# An antibody Fv against a DUF2442 domain-containing protein

The starting design is an antibody Fv set against a DUF2442 domain-containing protein from Alphaproteobacteria, with its loops spread over the target's strands and helices.

Target: MASANISEVRITAAHDGEAELLVTLTFANGGRSLVTLDEFAARTLLASTNASTSEQLIGVSWDQVRDALIASSNRFTEHTA

Starting design: VH: QVQLVQSGAEVKKPGSSVKVSCKASGGIFTRYFIHWVRQAPGQGLEWIGRIDPSDGVTNYNQKFKGRATITADKSTSTAYMELSSLRSEDTAVYYCARSRYQQRGLLEYWGQGTLVTVSS VL: QIQLTQSPSSLSASVGDRVTITCSASSSSLLFYWYQQKPGKAPKAWIFYGDVLASGVPSRFSGSGSGTDYTLTISSLQPEDFATYYCQQDKDNLVTFGGGTKVEIK

A model of the two together, with the target as the first chain:
């Protein structure tokens, strides 16, 4: 997996009234990637990292973000199978 | 079940416009993004753009800005892609595809495709 | 603008062969996907985030990658695997596809 860590976080309102977390991941070489987490993925990430605020997510690895995104996706995959 | 059903094949003259429809079922229409992707005969996939049906916001491949217009009708759960000033190189199969609300670009469900042929 | 360079553009292989397809991005990304397409059919989502298999994808498929360089590997090619494979990246609200790799019977 590419090595990248959360360097910035921002909370926005989703169009369904739910919160959405916008995280910037920075690679060791300085490259940047923006990833959007829905409320479920964001809550999963906070729980799995033992964080109570989004600011505490700074430094969290891409692997943990990816696992939260997979958990969110698995809800939908089971419903569409 | 998730389904994306597209309008039928079209034959068009150079210089005209085409409007392809994509009716979505399975889930709440405004919670998903609709993308348009085309594929010329024997060629690769080319992303045209997408729309968020909840607020009508679009993003386009720069190549198609000024010629492509993507719209959505919430009351009919239908997205549209209109391509103007058609040329022979616009001959392609046009697909609609759906991604989840979060804009991850993952095109999980695809329509059956609509062949648009541009010839004199 | 992001560019994806997919290699090779085509390959011929026999059933049982190990097949590797590469995709190189002009800018680092984490939202990276693979699709399988058979003639006359719409593409199917195949591998998510570079390494997670979609539901129903056989375990002989795997993905790996780092930032700009991603691979799709088929450990032992089967008859149903003859298809065209596309990589795809989502970055800065834009979607980009690679040029495709056609896997043909030898």

Residues are numbered sequentially along each chain, not by an antibody scheme. Light-chain L30 rests on target L25, F27, S33 and W62, while light-chain Y49 and D51 meet the helical surface around target R66. The heavy-chain CDR-H3 loop reaches target E20, T36, D38 and F76.

All structures and binding effects described here come from computation, not experiment. Each round mutates the parent sequence, the best design so far, and is judged against it.

## Round 1: light-chain Y49R + K91R

Light-chain Y49R + K91R is predicted to bind far worse. In the parent sequence, Y49 lies against target W62, R66 and L69, and K91 hydrogen-bonds to the backbone of target R32. The variant cannot be placed reliably. Trading an aromatic ring for a positive charge beside R66 is a plausible cause, though neither mutation is tested alone.

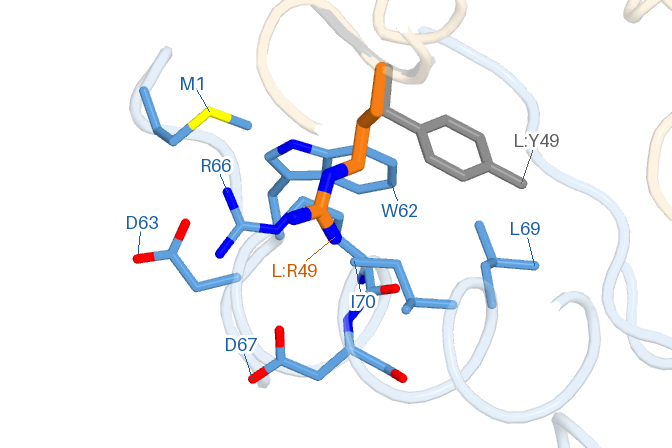
Light-chain Y49R laid onto the parent's pose, with the old side chain gray, the new one orange and target residues, including W62, R66 and L69, blue. In every panel, a dashed line is a polar contact in that particular model; some don't hold up in repeat predictions, and the text doesn't count them.

## Round 2: heavy-chain R100N

Heavy-chain R100N leaves predicted binding about the same and is not kept. Both side chains touch target F76 from CDR-H3, so this contact seems not to need arginine's length or charge.

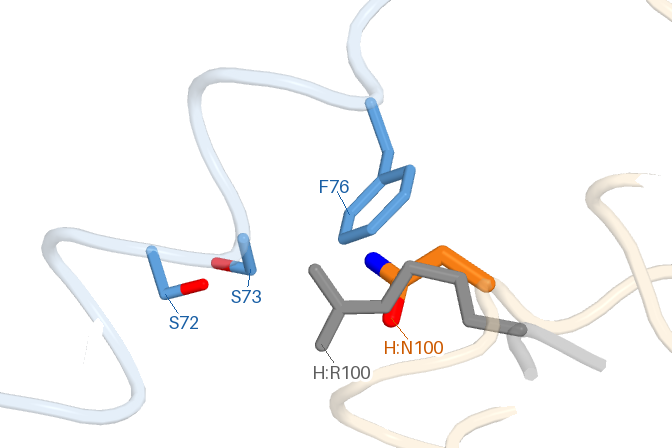
Heavy-chain R100N beside target S72, S73 and F76.

## Round 3: heavy-chain Y109I

With heavy-chain Y109I, predicted binding is essentially unchanged, and the parent sequence stands. Neither residue has a steady hold on the target at this CDR-H3 position, which may explain the tolerance.

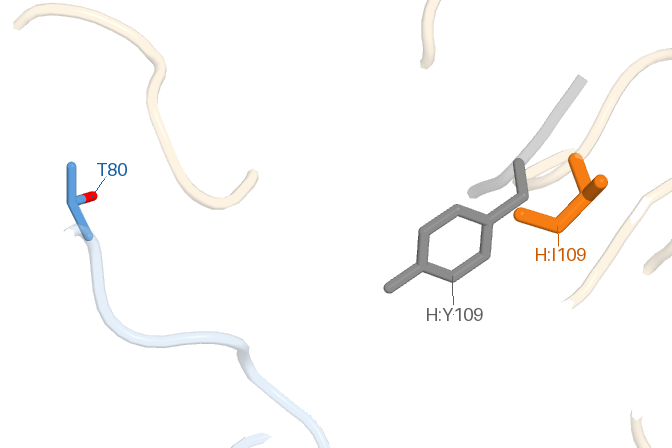
Heavy-chain Y109I with target T80.

## Round 4: heavy-chain R100N + R104I

Heavy-chain R100N + R104I is predicted to bind worse. R100 originally touches target F76 and R104 only grazes target T36; the variant's placement is uncertain. Since R100N alone is neutral, suspicion falls on R104I or the combination, but so faint a contact does not explain the loss.

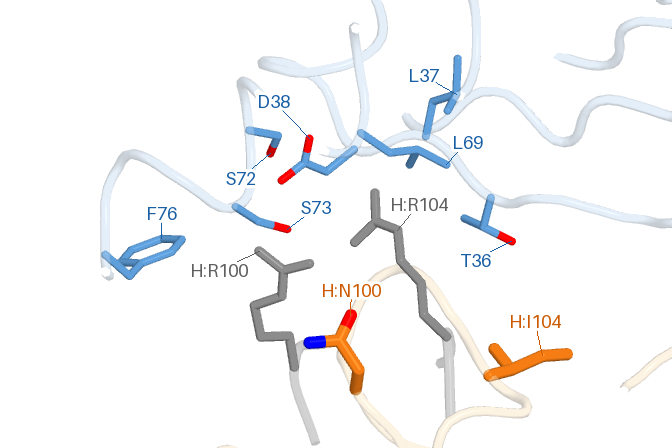
Heavy-chain R100N + R104I near target T36, D38, S73 and F76.

## Round 5: heavy-chain R31G + Y109R

The variant carrying heavy-chain R31G + Y109R is predicted to bind worse and has no dependable pose. Beforehand, R31 just brushes target D16 and Y109 has no lasting contact. Glycine might loosen CDR-H1, or arginine disturb the base of CDR-H3, but the contacts settle neither possibility.

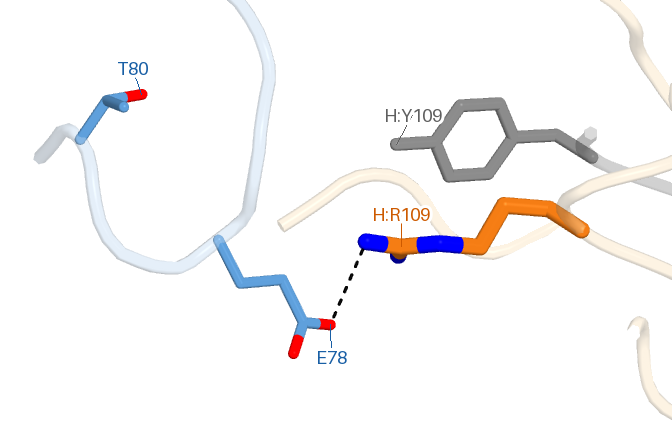
Heavy-chain Y109R with target E78 and T80.

## Round 6: light-chain L30P

Light-chain L30P is predicted to bind far better and enters the parent sequence. Proline keeps leucine's contacts with target L25, F27 and W62, and exchanges polar S33 for nonpolar V35. Its compact ring probably fits this hydrophobic patch more closely while stiffening CDR-L1. Light-chain S28 also gains a hydrogen bond to target N29, and heavy-chain Q102 reaches target L69, although light-chain S66 leaves target A2.

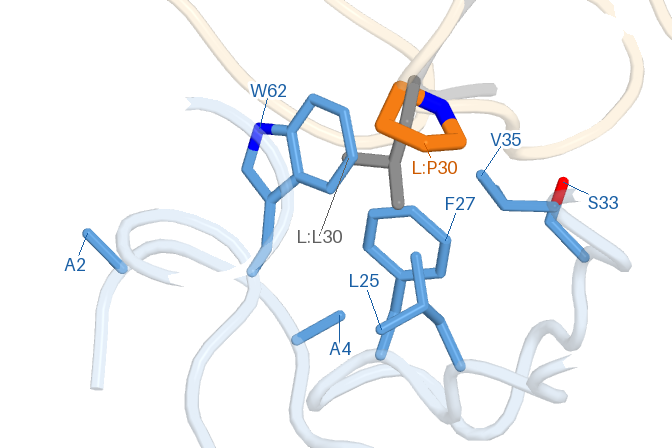
Light-chain L30P among target L25, F27, S33, V35 and W62.

## Round 7: heavy-chain Q102Y + light-chain A54Q

Together, heavy-chain Q102Y + light-chain A54Q give a design predicted to bind better, and both are carried forward. Q102 hydrogen-bonds to the target backbone at T36 and D38. Tyrosine instead bonds to target E20 and lies across T36, L37 and D38, while heavy-chain Q103 comes against target S73.

Light-chain position 54 makes no steady contact in either form. The broad ring with its polar tip is therefore the likelier contributor, though this round does not isolate it.

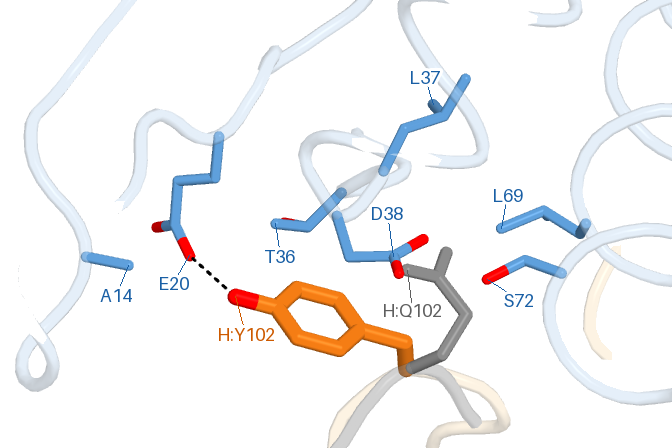
Heavy-chain Q102Y beside target E20, T36, L37 and D38.

## Round 8: heavy-chain F29L + R100K

Heavy-chain F29L + R100K is predicted to bind better, and the pair joins the parent sequence. R100 touches target F76 and bonds to the backbone of target S73; lysine hydrogen-bonds to S73 but leaves F76. In CDR-H1, L29 meets F76 where phenylalanine had no steady contact. Heavy-chain T30 joins it, and heavy-chain R31 reaches target H15. The gain may come from drawing CDR-H1 into the interface, but it belongs to the pair.

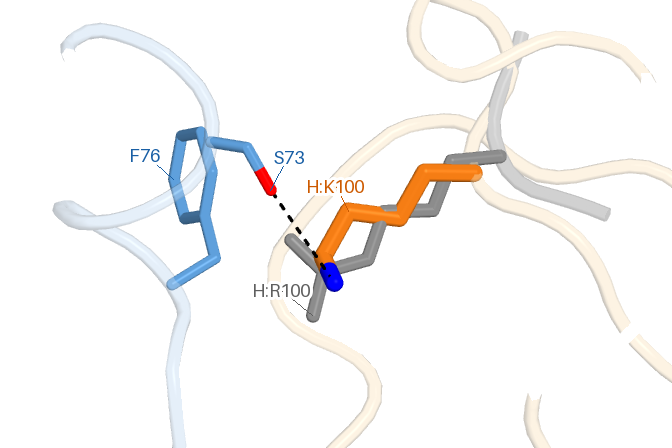
Heavy-chain R100K beside target S73 and F76.

## Round 9: light-chain S29T

Light-chain S29T makes little difference to predicted binding and is set aside. Serine skims target F27 and S33, whereas threonine hydrogen-bonds to S33. The new bond may simply repay the cost of displacing water.

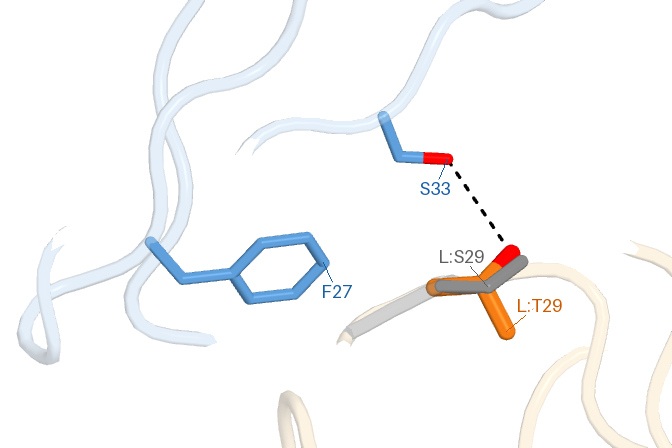
Light-chain S29T beside target F27 and S33.

## Round 10: heavy-chain I28T + S54G

Predicted binding stays about level with heavy-chain I28T + S54G, and neither is retained. I28 loses a glancing contact with target E78, and S54 one with target H15. Both appear dispensable.

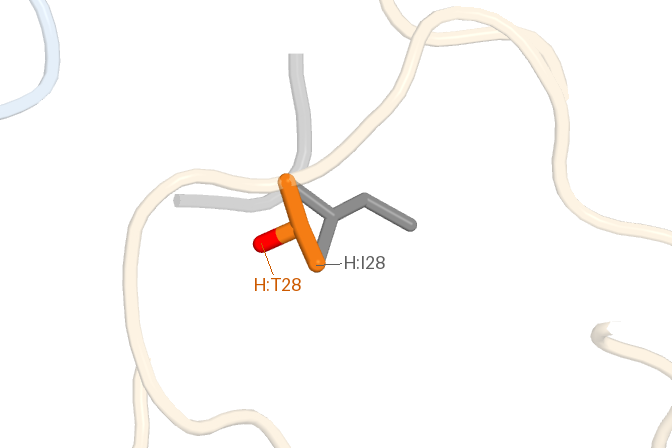
Heavy-chain I28T, with no target residue close enough to draw.

## Round 11: light-chain D51E

Light-chain D51E is predicted to bind far worse. Aspartate in CDR-L2 forms a salt bridge with target R66, and the glutamate variant has no trustworthy pose. Because the charge is preserved, the extra methylene presumably upsets the geometry of the bridge or of the loop that presents it.

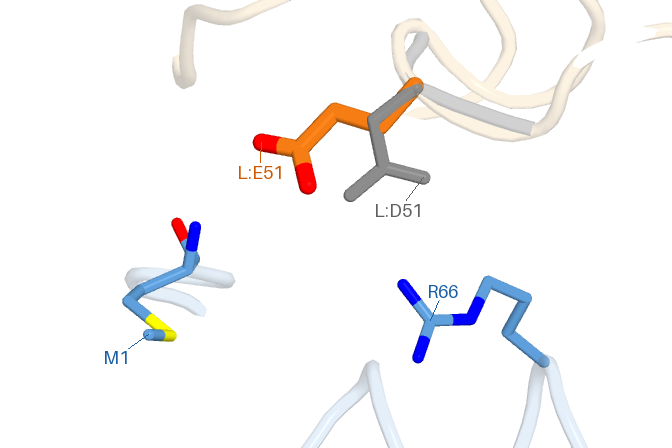
Light-chain D51E laid onto the parent's pose, near target M1 and R66.

## Round 12: heavy-chain Y102Q + G105Y

With heavy-chain Y102Q + G105Y, the Fv is predicted to bind worse. Residue 102 abandons target E20, T36, L37 and D38 for S73 and F76, and Y105 finds no steady partner. Heavy-chain Y101 takes up a bond to E20, evidently without making up the difference. This supports tyrosine at 102, although losing glycine's flexibility may also matter.

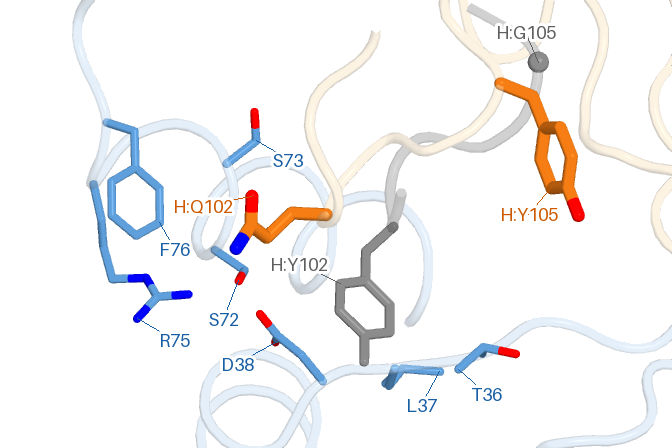
Heavy-chain Y102Q + G105Y near target T36, D38, S73 and F76.

## Round 13: heavy-chain G27H

Heavy-chain G27H is predicted to bind about as well as the parent sequence, which stays in place. Glycine and histidine alike only graze target E78, suggesting spare room at the rim but little to gain there.

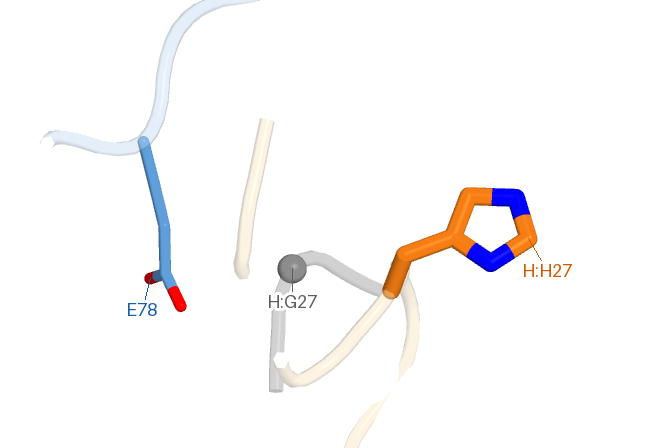
Heavy-chain G27H near target E78.

## Round 14: light-chain P30L

The reversion light-chain P30L is predicted to bind worse. Leucine retains target L25, F27 and W62 but trades V35 back for S33, and light-chain S28 loses touch with target G31. Proline's advantage thus persists in the newer background, perhaps through both fit and loop shape.

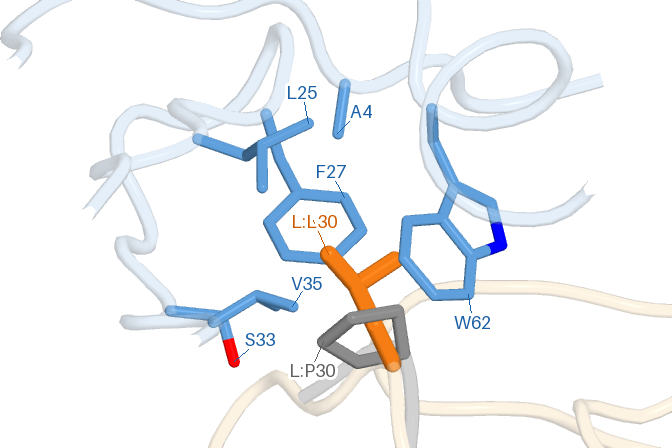
Light-chain P30L among target L25, F27, S33, V35 and W62.

## Round 15: heavy-chain I28N

No appreciable change in predicted binding follows heavy-chain I28N, and it is not adopted. The faint contact with target E78 disappears, as it does with threonine, again implying that isoleucine contributes little.

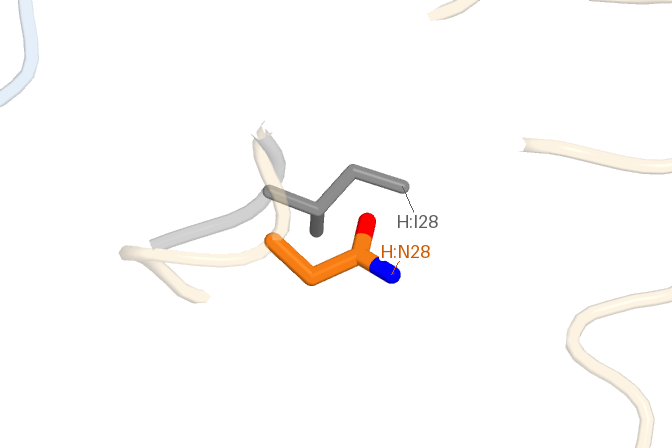
Heavy-chain I28N, with no target residue near enough to show.

## Round 16: heavy-chain Y102H + Q103L

Heavy-chain Y102H + Q103L is predicted to bind far worse. Histidine bonds to target D38 and touches F76, but gives up tyrosine's contacts with E20, T36 and L37. Leucine stays against target S73 without glutamine's hydrogen bond, which its side chain cannot make. Either loss could contribute.

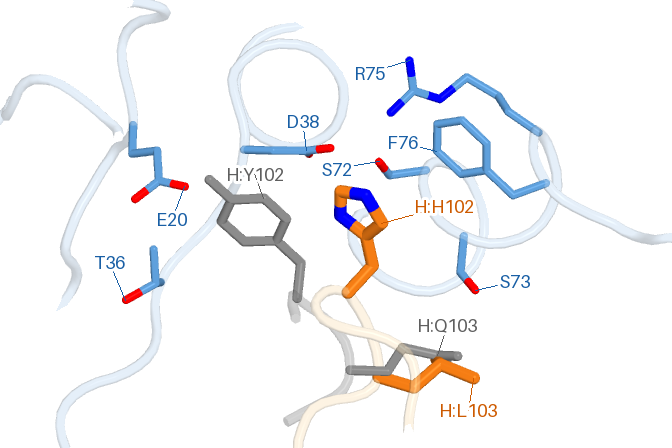
Heavy-chain Y102H + Q103L near target E20, D38, S73 and F76.

## Round 17: heavy-chain S54G + Q103R

The combination heavy-chain S54G + Q103R is predicted to bind far worse. Position 54 still brushes target H15, arginine preserves a hydrogen bond to target S73, and heavy-chain R31 even gains a salt bridge with target E20. The contacts leave the result unexplained. As S54G is tolerated in round 10, arginine's bulk or charge is the likelier problem.

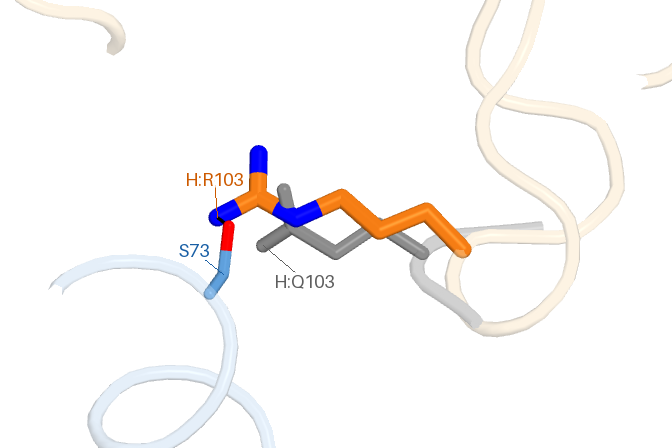
Heavy-chain Q103R beside target S73.

## Round 18: light-chain F48Y + Y49V

Light-chain F48Y + Y49V is predicted to bind far worse. Framework position 48 touches target I70 either way. Y49 spans target W62, R66, L69 and I70, whereas valine reaches only W62 and R66, and heavy-chain Q103 loses its bond to target S73. Valine is probably too short to cover this helical surface, though the added hydroxyl at 48 may share the blame.

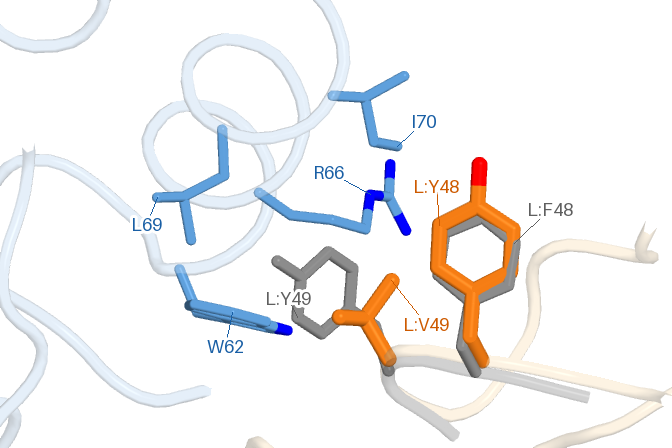
Light-chain F48Y + Y49V against target W62, R66, L69 and I70.

## The final design

The best of the series is the round 8 design, which carries heavy-chain F29L + R100K + Q102Y and light-chain L30P + A54Q. It is predicted to bind far better than the start, and its interface is modelled with confidence.

Final design: VH: QVQLVQSGAEVKKPGSSVKVSCKASGGILTRYFIHWVRQAPGQGLEWIGRIDPSDGVTNYNQKFKGRATITADKSTSTAYMELSSLRSEDTAVYYCARSKYYQRGLLEYWGQGTLVTVSS VL: QIQLTQSPSSLSASVGDRVTITCSASSSSPLFYWYQQKPGKAPKAWIFYGDVLQSGVPSRFSGSGSGTDYTLTISSLQPEDFATYYCQQDKDNLVTFGGGTKVEIK

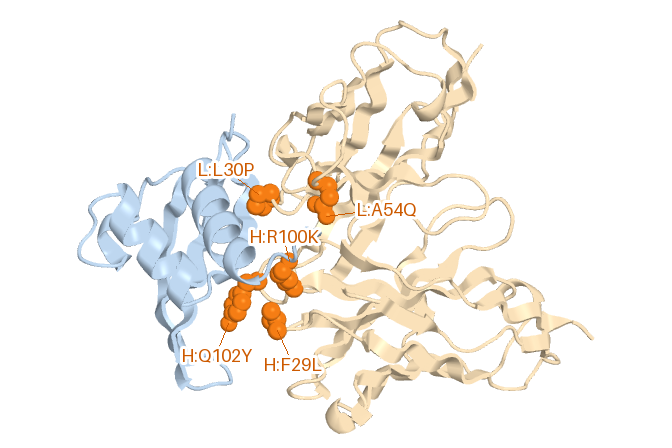
The whole final complex, with the target pale blue, the binder pale orange and side chains that differ from the start as orange spheres.

## What this target wants from a binder

On the light chain, the predictions favor compact proline at 30 against target L25, F27, V35 and W62, and aspartate at 51 opposite target R66. Single mutations support both. Paired mutations also point to tyrosine at 49, covering target W62, R66, L69 and I70.

On the heavy chain, where the evidence for these preferences comes from pairs, they favor tyrosine at 102 to span target T36 to D38 and bond to E20. They also favor lysine at 100 and neutral, polar glutamine at 103 as partners for target S73, with hydrophobic leucine at 29 against target F76.

Heavy-chain 27 and 28 and light-chain 29 tolerate the mutations tried without benefit. The predictions argue against lengthening light-chain D51 or returning light-chain P30 to leucine and, less directly, against arginine or valine at light-chain 49, glutamine or histidine at heavy-chain 102, and leucine or arginine at heavy-chain 103.